# A nanobody on the aromatic face of a cold shock domain

The nanobody covered a β-sheet face of a cold shock domain-containing protein from Gammaproteobacteria, where exposed aromatic rings lie between loops rich in charged residues.

Target: MSERHLGTVKWFNERKGYGFIAQENGDDVFVHYREIRGEGFKTLTEGQRVEFSLTTRDKGPAAEDVAPAD

Starting nanobody: DVQLVESGGGLVNPGGSLRLSCAASGRITSTTLIGWFRQAPGKEREFVVAILWDGETLDAVSLEGRFTISRDNAKNTVYLQINSLRPEDTAVYYCASWDIRSDGRNSDDDEDYYWGQGTLVTVSS

Co-folded model of the target and the binder:
């Protein structure tokens, strides 16, 4: 069971397939397009609210299983 | 403060292979990406693939699985293996370095990136 976090997409670069999610408390969280839940072209929009599981990598905090939040 | 020197470009027949090399020096950290872009005549420069120093690869959504990036830490060198070359792969290939946390939505040619001079790959038609 993974703890879910809430955040707001800070930016997402569709051509490179990655971006960052801003948290209310904590560092920005890296997200790769492969972690975005769903089918088809996976992308995120600046300002989009998302929920995700948090992990820590050498590059800092990273999101897993990213889904839309209300 | 990253310096990049590319090599390995040239003229190849369709179906051939090339390995491009990017020798990197300077300040490289756990958030440094080193990767490849390409620019075909008359087109915008496009991202191809990048690698972190921990070995994680980031590839372009549209080019996923067509190009292989690898790293030799002893030589501080990053490689791009291009197989089954097609005429549409003709482009100038650039090695680039940037910090993943300093990147942005459309930033791929700003002053925070370090660029090599480019190496031309020509696939005969």
């Amino acid at each position: 069971m993974s703890e879910r976090h809430l955040g707001t997409v800070k930016w997402f670069n569709e051509r490179k397939g990655y971006g960052f999610i801003a948290q209310e408390n904590g560092d920005d969280v890296f997200v790769h397009y492969r972690e975005i839940r769903g089918e088809g072209f996976k992308t995120l929009t600046e300002g989009q609210r998302v929920e995700f599981s948090l992990t820590t990598r050498d590059k800092g905090p990273a999101a897993e299983d990213v889904a839309p939040a209300d | 403060d990253v310096q990049l020197v590319e090599s390995g470009g040239g003229l190849v027949n369709p179906g051939g292979s090339l390995r491009l090399s990017c020798a990197a020096s300077g300040r490289i950290t756990s958030t440094t990406l080193i990767g490849w872009f390409r620019q075909a005549p008359g087109k915008e420069r496009e991202f191809v693939v990048a690698i972190l120093w921990d070995g994680e690869t980031l590839d372009a959504v549209s080019l996923e699985g067509r190009f292989t990036i690898s790293r030799d830490n002893a030589k501080n060198t990053v490689y791009l293996q291009i197989n089954s070359l097609r005429p549409e792969d003709t482009a100038v290939y650039y090695c680039a370095s940037w910090d993943i946390r300093s990147d942005g939505r459309n930033s791929d040619d700003d002053e925070d990136y370090y660029w090599g001079q480019g190496t031309l790959v020509t696939v005969s038609s």

Both chains are numbered sequentially, without an antibody scheme. The target's Trp11, Tyr18, Phe20 and Phe30 lay under the binder's CDR3, with the Asn13–Lys16 loop alongside. The target's Arg57, Asp58 and Lys59 met CDR1 and CDR2.

All structures and outcomes here were predicted computationally, and none was measured. Each mutant was built from, and compared with, the best design so far, called the template.

## 1. E56K+Y113E

This pair was expected to hurt badly. In the template, binder Glu56 formed salt bridges with target Arg57 and Lys59, and binder Tyr113 hydrogen-bonded to target Lys16. The mutant could not be placed reliably. Lysine facing two basic residues suggests repulsion, though either mutation could have contributed.

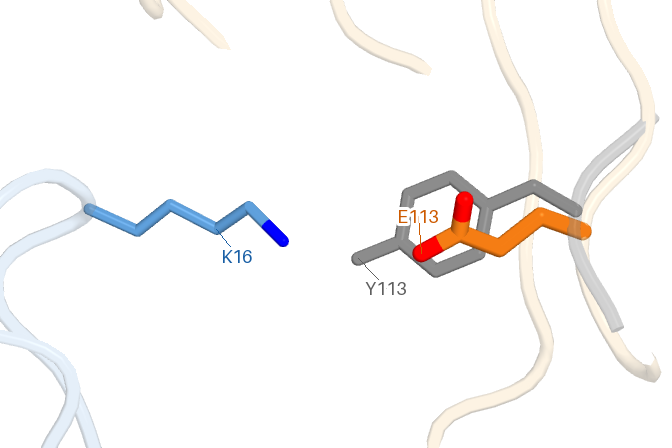
Y113E overlaid on the template's pose near target Lys16, with the old side chain gray, the new one orange and the target blue. The close-ups each come from a single predicted structure, whose polar contacts are dashed; some don't hold up in repeat predictions, and the text doesn't count them.

## 2. I100D+S107K+Y113K

Together, these mutations were expected to hurt severely. Binder Ile100 had rested on target Tyr18, Phe20 and Phe30, while the Ser107 backbone and Tyr113 hydrogen-bonded to target Lys16. No dependable pose emerged. Burying a carboxylate among rings was probably costly, as was bringing lysines toward Lys16.

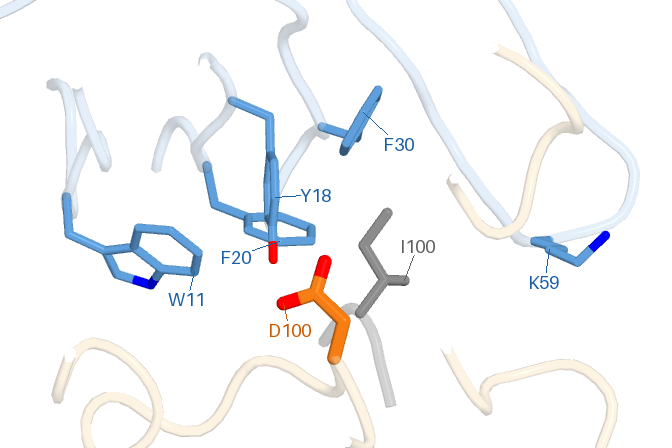
I100D with target Trp11, Tyr18, Phe20, Phe30 and Lys59.

## 3. T31N+L33E

The two CDR1 mutations were expected to hurt greatly. Binder Thr31 had touched target Lys59, and Leu33 had lain against target Tyr18. The mutant's placement was uncertain, but glutamate may have been too costly to desolvate beside that ring.

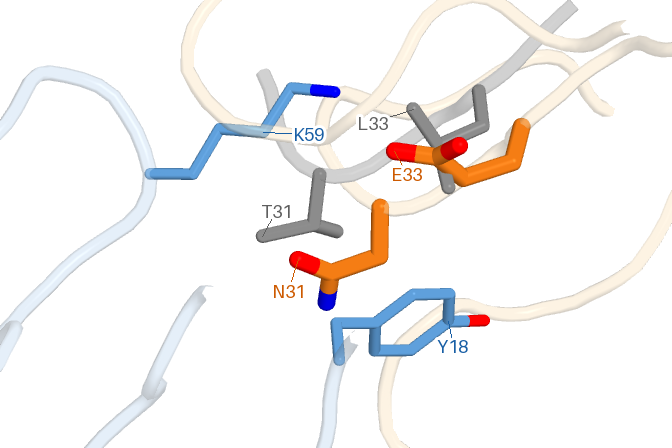
L33E and T31N with target Tyr18 and Lys59.

## 4. W53R

W53R was expected to help substantially, and this mutant became the template. Binder Trp53 had no consistent partner, whereas arginine formed a salt bridge with target Asp58, the acid in an otherwise basic stretch. That pairing plausibly explains the gain. Elsewhere, binder Asp54 settled against Asp58 and binder Asp59 hydrogen-bonded to target Tyr33, while binder Asp108 lost its bridge to target Arg15.

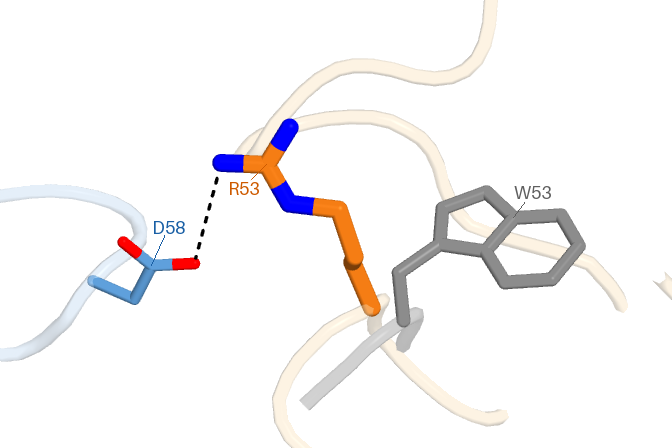
W53R with target Asp58.

## 5. T31Y

On its own, T31Y was expected to hurt. Threonine and tyrosine both leaned on target Lys59, so the contacts left the result unexplained.

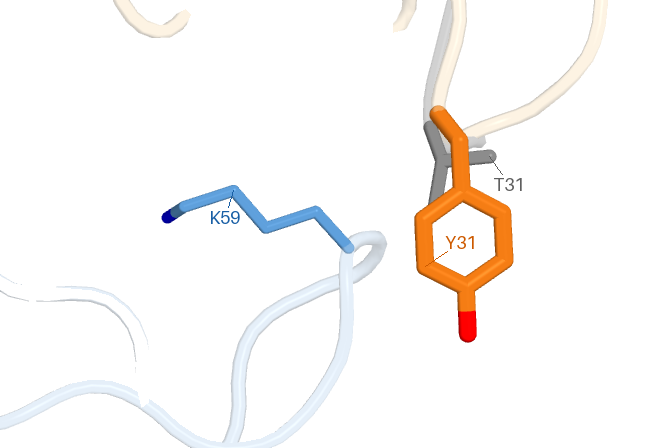
T31Y with target Lys59.

## 6. L33A+R105P

This combination was expected to help, and both mutations were carried forward. Alanine gave up the leucine's contact with target Tyr18, while proline lay against target Trp11 as arginine had. Contacts from binder Leu58 to target His32 and binder Asp59 to target Tyr33 also disappeared. With no contact gained, proline may have stiffened CDR3 usefully, but neither mutation was tested alone.

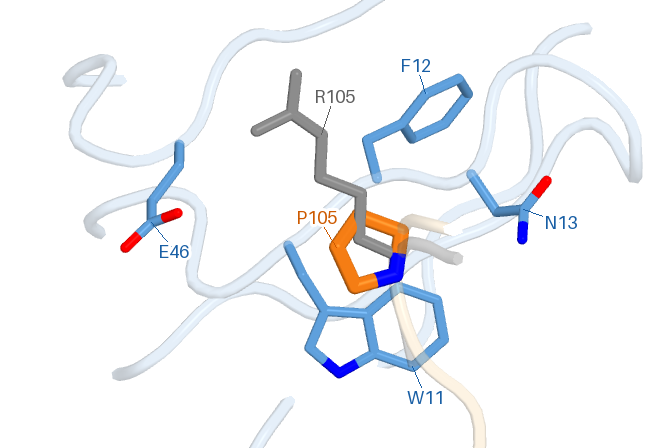
R105P with target Trp11, Phe12, Asn13 and Glu46.

## 7. S30K+D59W

These mutations were expected to make little difference, so the template stayed. Binder Lys30 still touched target Asp58 but lacked serine's hydrogen bond to its backbone. Binder Asp59 had bonded to target His32 and paired with Arg34, whereas tryptophan only grazed Arg15 and Lys16. Either those polar contacts were dispensable or opposing effects cancelled.

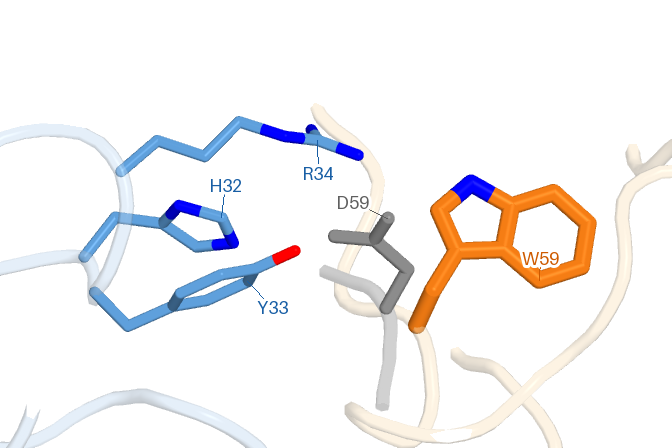
D59W with target His32, Tyr33 and Arg34.

## 8. D59S+R101V+D103V

The triple mutation was expected to hurt. Binder Ser59 exchanged target His32 and Arg34 for a main-chain hydrogen bond with Lys16, and Val101 kept arginine's contact with target Phe20. Binder Asp103 had nestled against target Trp11 and Tyr18, hydrogen-bonding to the tyrosine and pairing with Lys16; valine merely brushed Trp11. Neighbouring Gly104 also lost its backbone bond to target Asn13. Dismantling this polar network seems the likeliest cause, although it was not isolated.

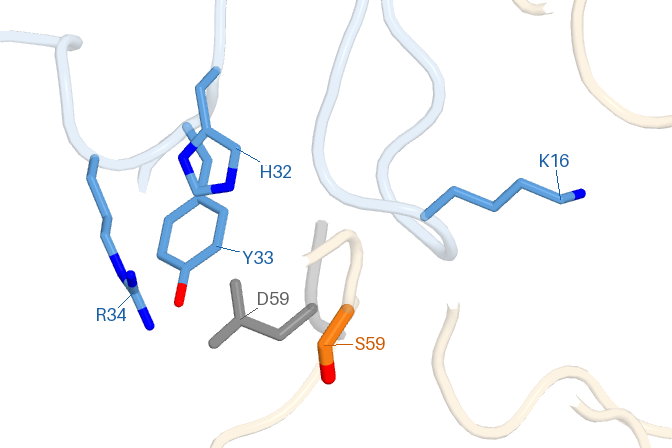
D59S with target Lys16, His32, Tyr33 and Arg34.

## 9. T31Y+L52T+S102R

Expected to help, these three mutations entered the template. Binder Thr52 hydrogen-bonded to target Lys59 where leucine had only touched it, Tyr31 lay against the same lysine, and position 102 still had no steady partner. Binder Asp59 and Ala60 gained main-chain bonds to target Lys16 and Arg15 respectively, while the bridge to target Arg34 disappeared. Since T31Y alone had been unfavourable, its companions probably outweighed or altered its effect.

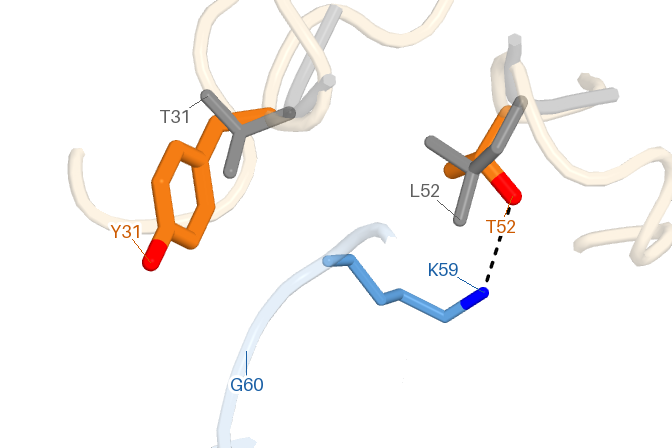
T31Y and L52T with target Lys59 and Gly60.

## 10. Y31L+T52I+S107R

This set was expected to hurt. Binder Leu31 still touched target Lys59, and Ile52 contacted target Phe30 and Lys59 but had no hydroxyl for threonine's hydrogen bond. Arg107, like the serine before it, only skimmed the target. The main-chain bonds to target Arg15 and Lys16 gave way to the earlier Arg34 bridge. Extra nonpolar contact apparently did not repay the lost hydrogen bonds.

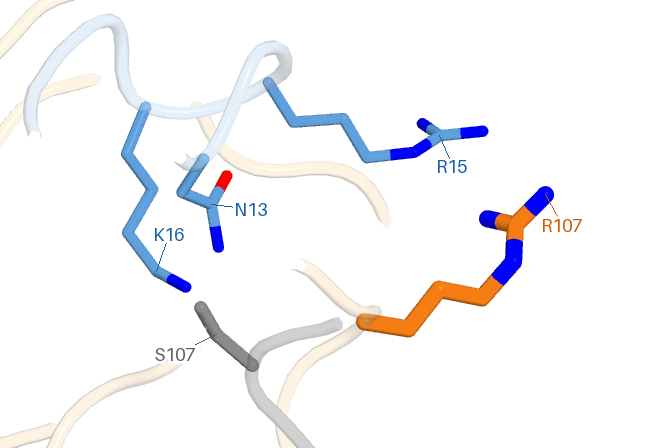
S107R with target Asn13, Arg15 and Lys16.

## 11. G104R+Y113F

The pair was expected to hurt sharply. Binder Gly104 had bonded through its backbone to target Asn13, and Tyr113 to target Lys16. The mutant had no trustworthy pose. Arginine may have crowded a close approach, while phenylalanine removed a hydroxyl suited to lysine.

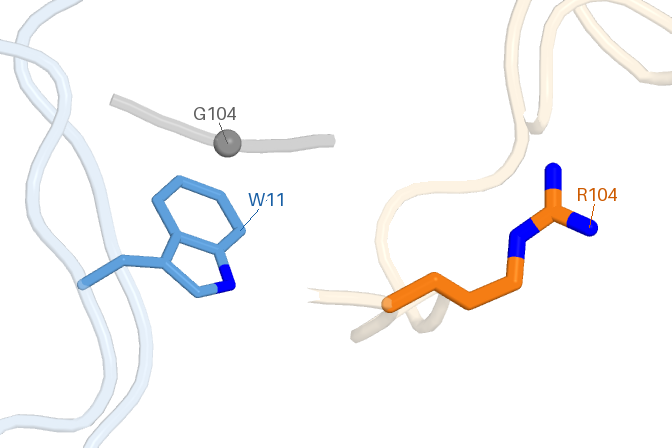
G104R overlaid on the template's pose, with target Trp11.

## 12. R101N

This single mutation was expected to hurt. Both side chains touched target Phe20, but asparagine probably covers a ring less well than arginine's long chain and flat cationic tip. The main-chain bonds to target Arg15 and Lys16 were also lost, while framework contacts and the Arg34 bridge returned, so a wider shift may have mattered.

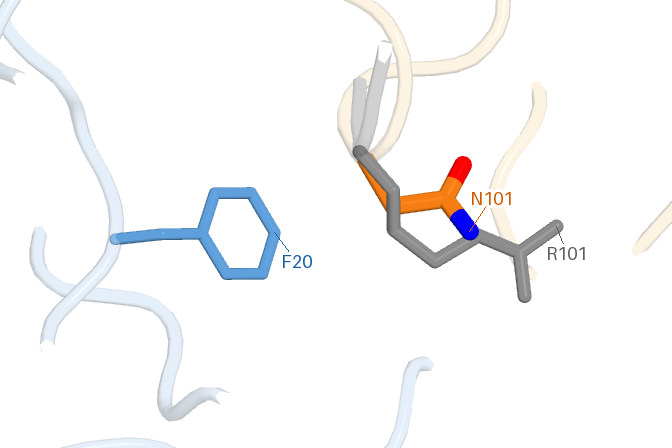
R101N with target Phe20.

## 13. E56S+D59S+D103Y

Replacing these three acids was expected to hurt heavily. Binder Glu56 had lain against target Phe30 and His32 while bridging Arg57 and Lys59. Binder Asp59 had held target Lys16 by its backbone, and Asp103 by its charge. No convincing arrangement was found, plausibly because both basic edges lost their salt-bridge partners at positions 56 and 103 together.

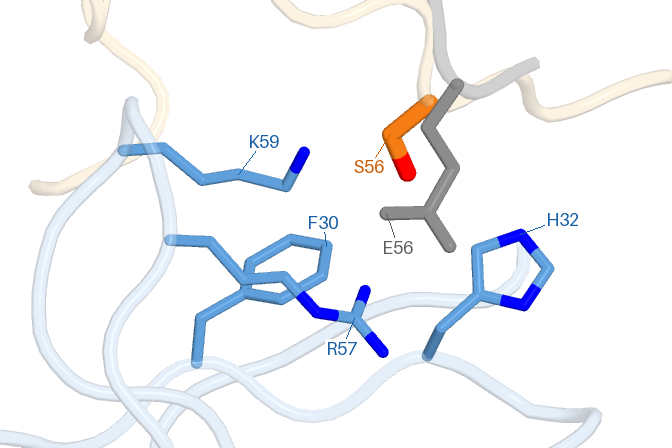
E56S overlaid on the template's pose, with target Phe30, His32, Arg57 and Lys59.

## 14. Y31F+D103Y

These aromatic substitutions were expected to hurt. Binder Phe31 preserved the contact with target Lys59. Tyr103 touched target Trp11 but lost aspartate's bonds to Lys16 and Tyr18, and binder Pro105 came away from Trp11. A new backbone bond from binder Ile100 to Tyr18 seemingly could not compensate, again pointing to the value of the carboxylate.

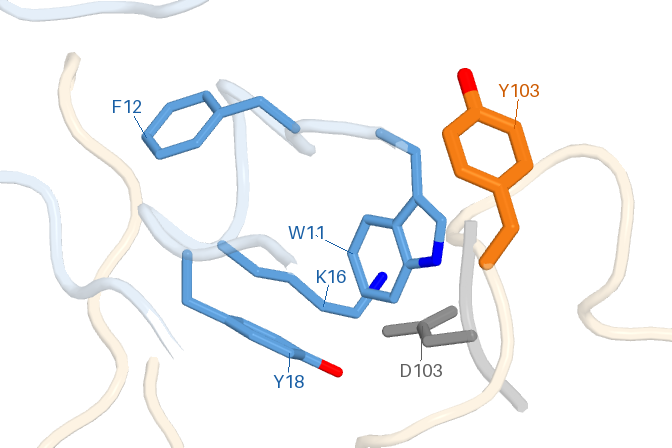
D103Y with target Trp11, Phe12, Lys16 and Tyr18.

## 15. E56D+T57H+I100R

In combination, these were expected to hurt a great deal. Binder Glu56 had bridged target Arg57 and Lys59, the Thr57 backbone had bonded to target His32, and Ile100 had covered the central rings. Without a reliable pose, the causes remained speculative: aspartate may have been too short, and arginine too long and polar for isoleucine's seat.

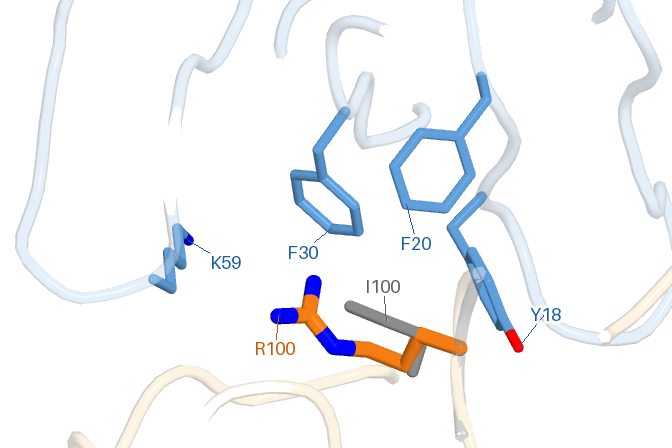
I100R with target Tyr18, Phe20, Phe30 and Lys59.

## 16. G104L

G104L was expected to hurt. Leucine reached target Trp11 but sacrificed glycine's backbone bond to Asn13. The main-chain bonds to target Arg15 and Lys16 also went, although the Arg34 bridge returned and packing around Lys16 increased. Along with the arginine mutant, this suggests that bulk at position 104 disturbs how CDR3 sits.

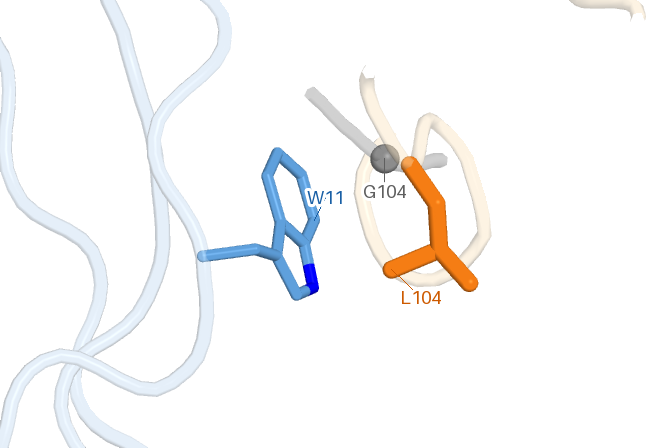
G104L with target Trp11.

## What this target wants from a binder

The best design was mutant 9, carrying T31Y+L33A+L52T+W53R+S102R+R105P relative to the start. It was predicted to be far better than the starting nanobody, with a confidently modelled interface.

Final nanobody: DVQLVESGGGLVNPGGSLRLSCAASGRITSYTAIGWFRQAPGKEREFVVAITRDGETLDAVSLEGRFTISRDNAKNTVYLQINSLRPEDTAVYYCASWDIRRDGPNSDDDEDYYWGQGTLVTVSS

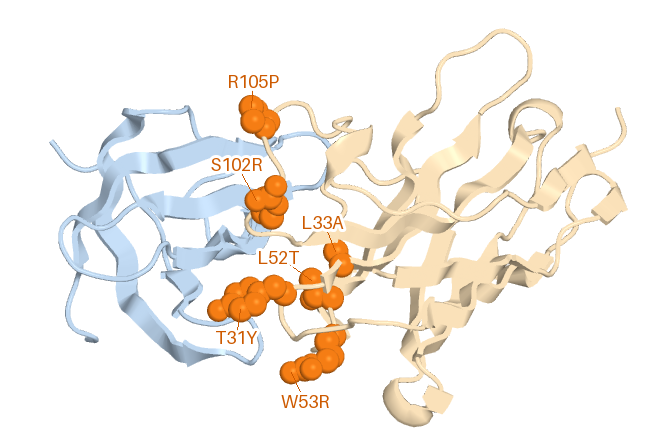
The final complex, with the target pale blue, the binder pale orange and side chains that differ from the start as orange spheres.

Over the aromatic centre, the predictions favoured hydrophobic Ile100 in the binder, with Arg101 on target Phe20. Beside them, they favoured Asp103 linking target Lys16 and Tyr18, and tiny Gly104 bringing its backbone to target Asn13.

At the charged edge, they favoured complementary binder side chains: Glu56 for target Arg57 and Lys59, and Arg53 for target Asp58, the only gain traced to a single mutation. The Thr52 hydroxyl and main-chain pairing with target Arg15 and Lys16 accompanied improvement, as did Ala33 and Pro105, though their separate contributions remained unknown.

The predictions argued against bulk at binder position 104 and asparagine at 101. From combined mutations only, they also discouraged charge at 100, glutamate at 33, and replacing Glu56, Asp103 or Tyr113. Overall, they favoured keeping the target's rings covered and the surrounding salt bridges and hydrogen bonds at those key positions intact.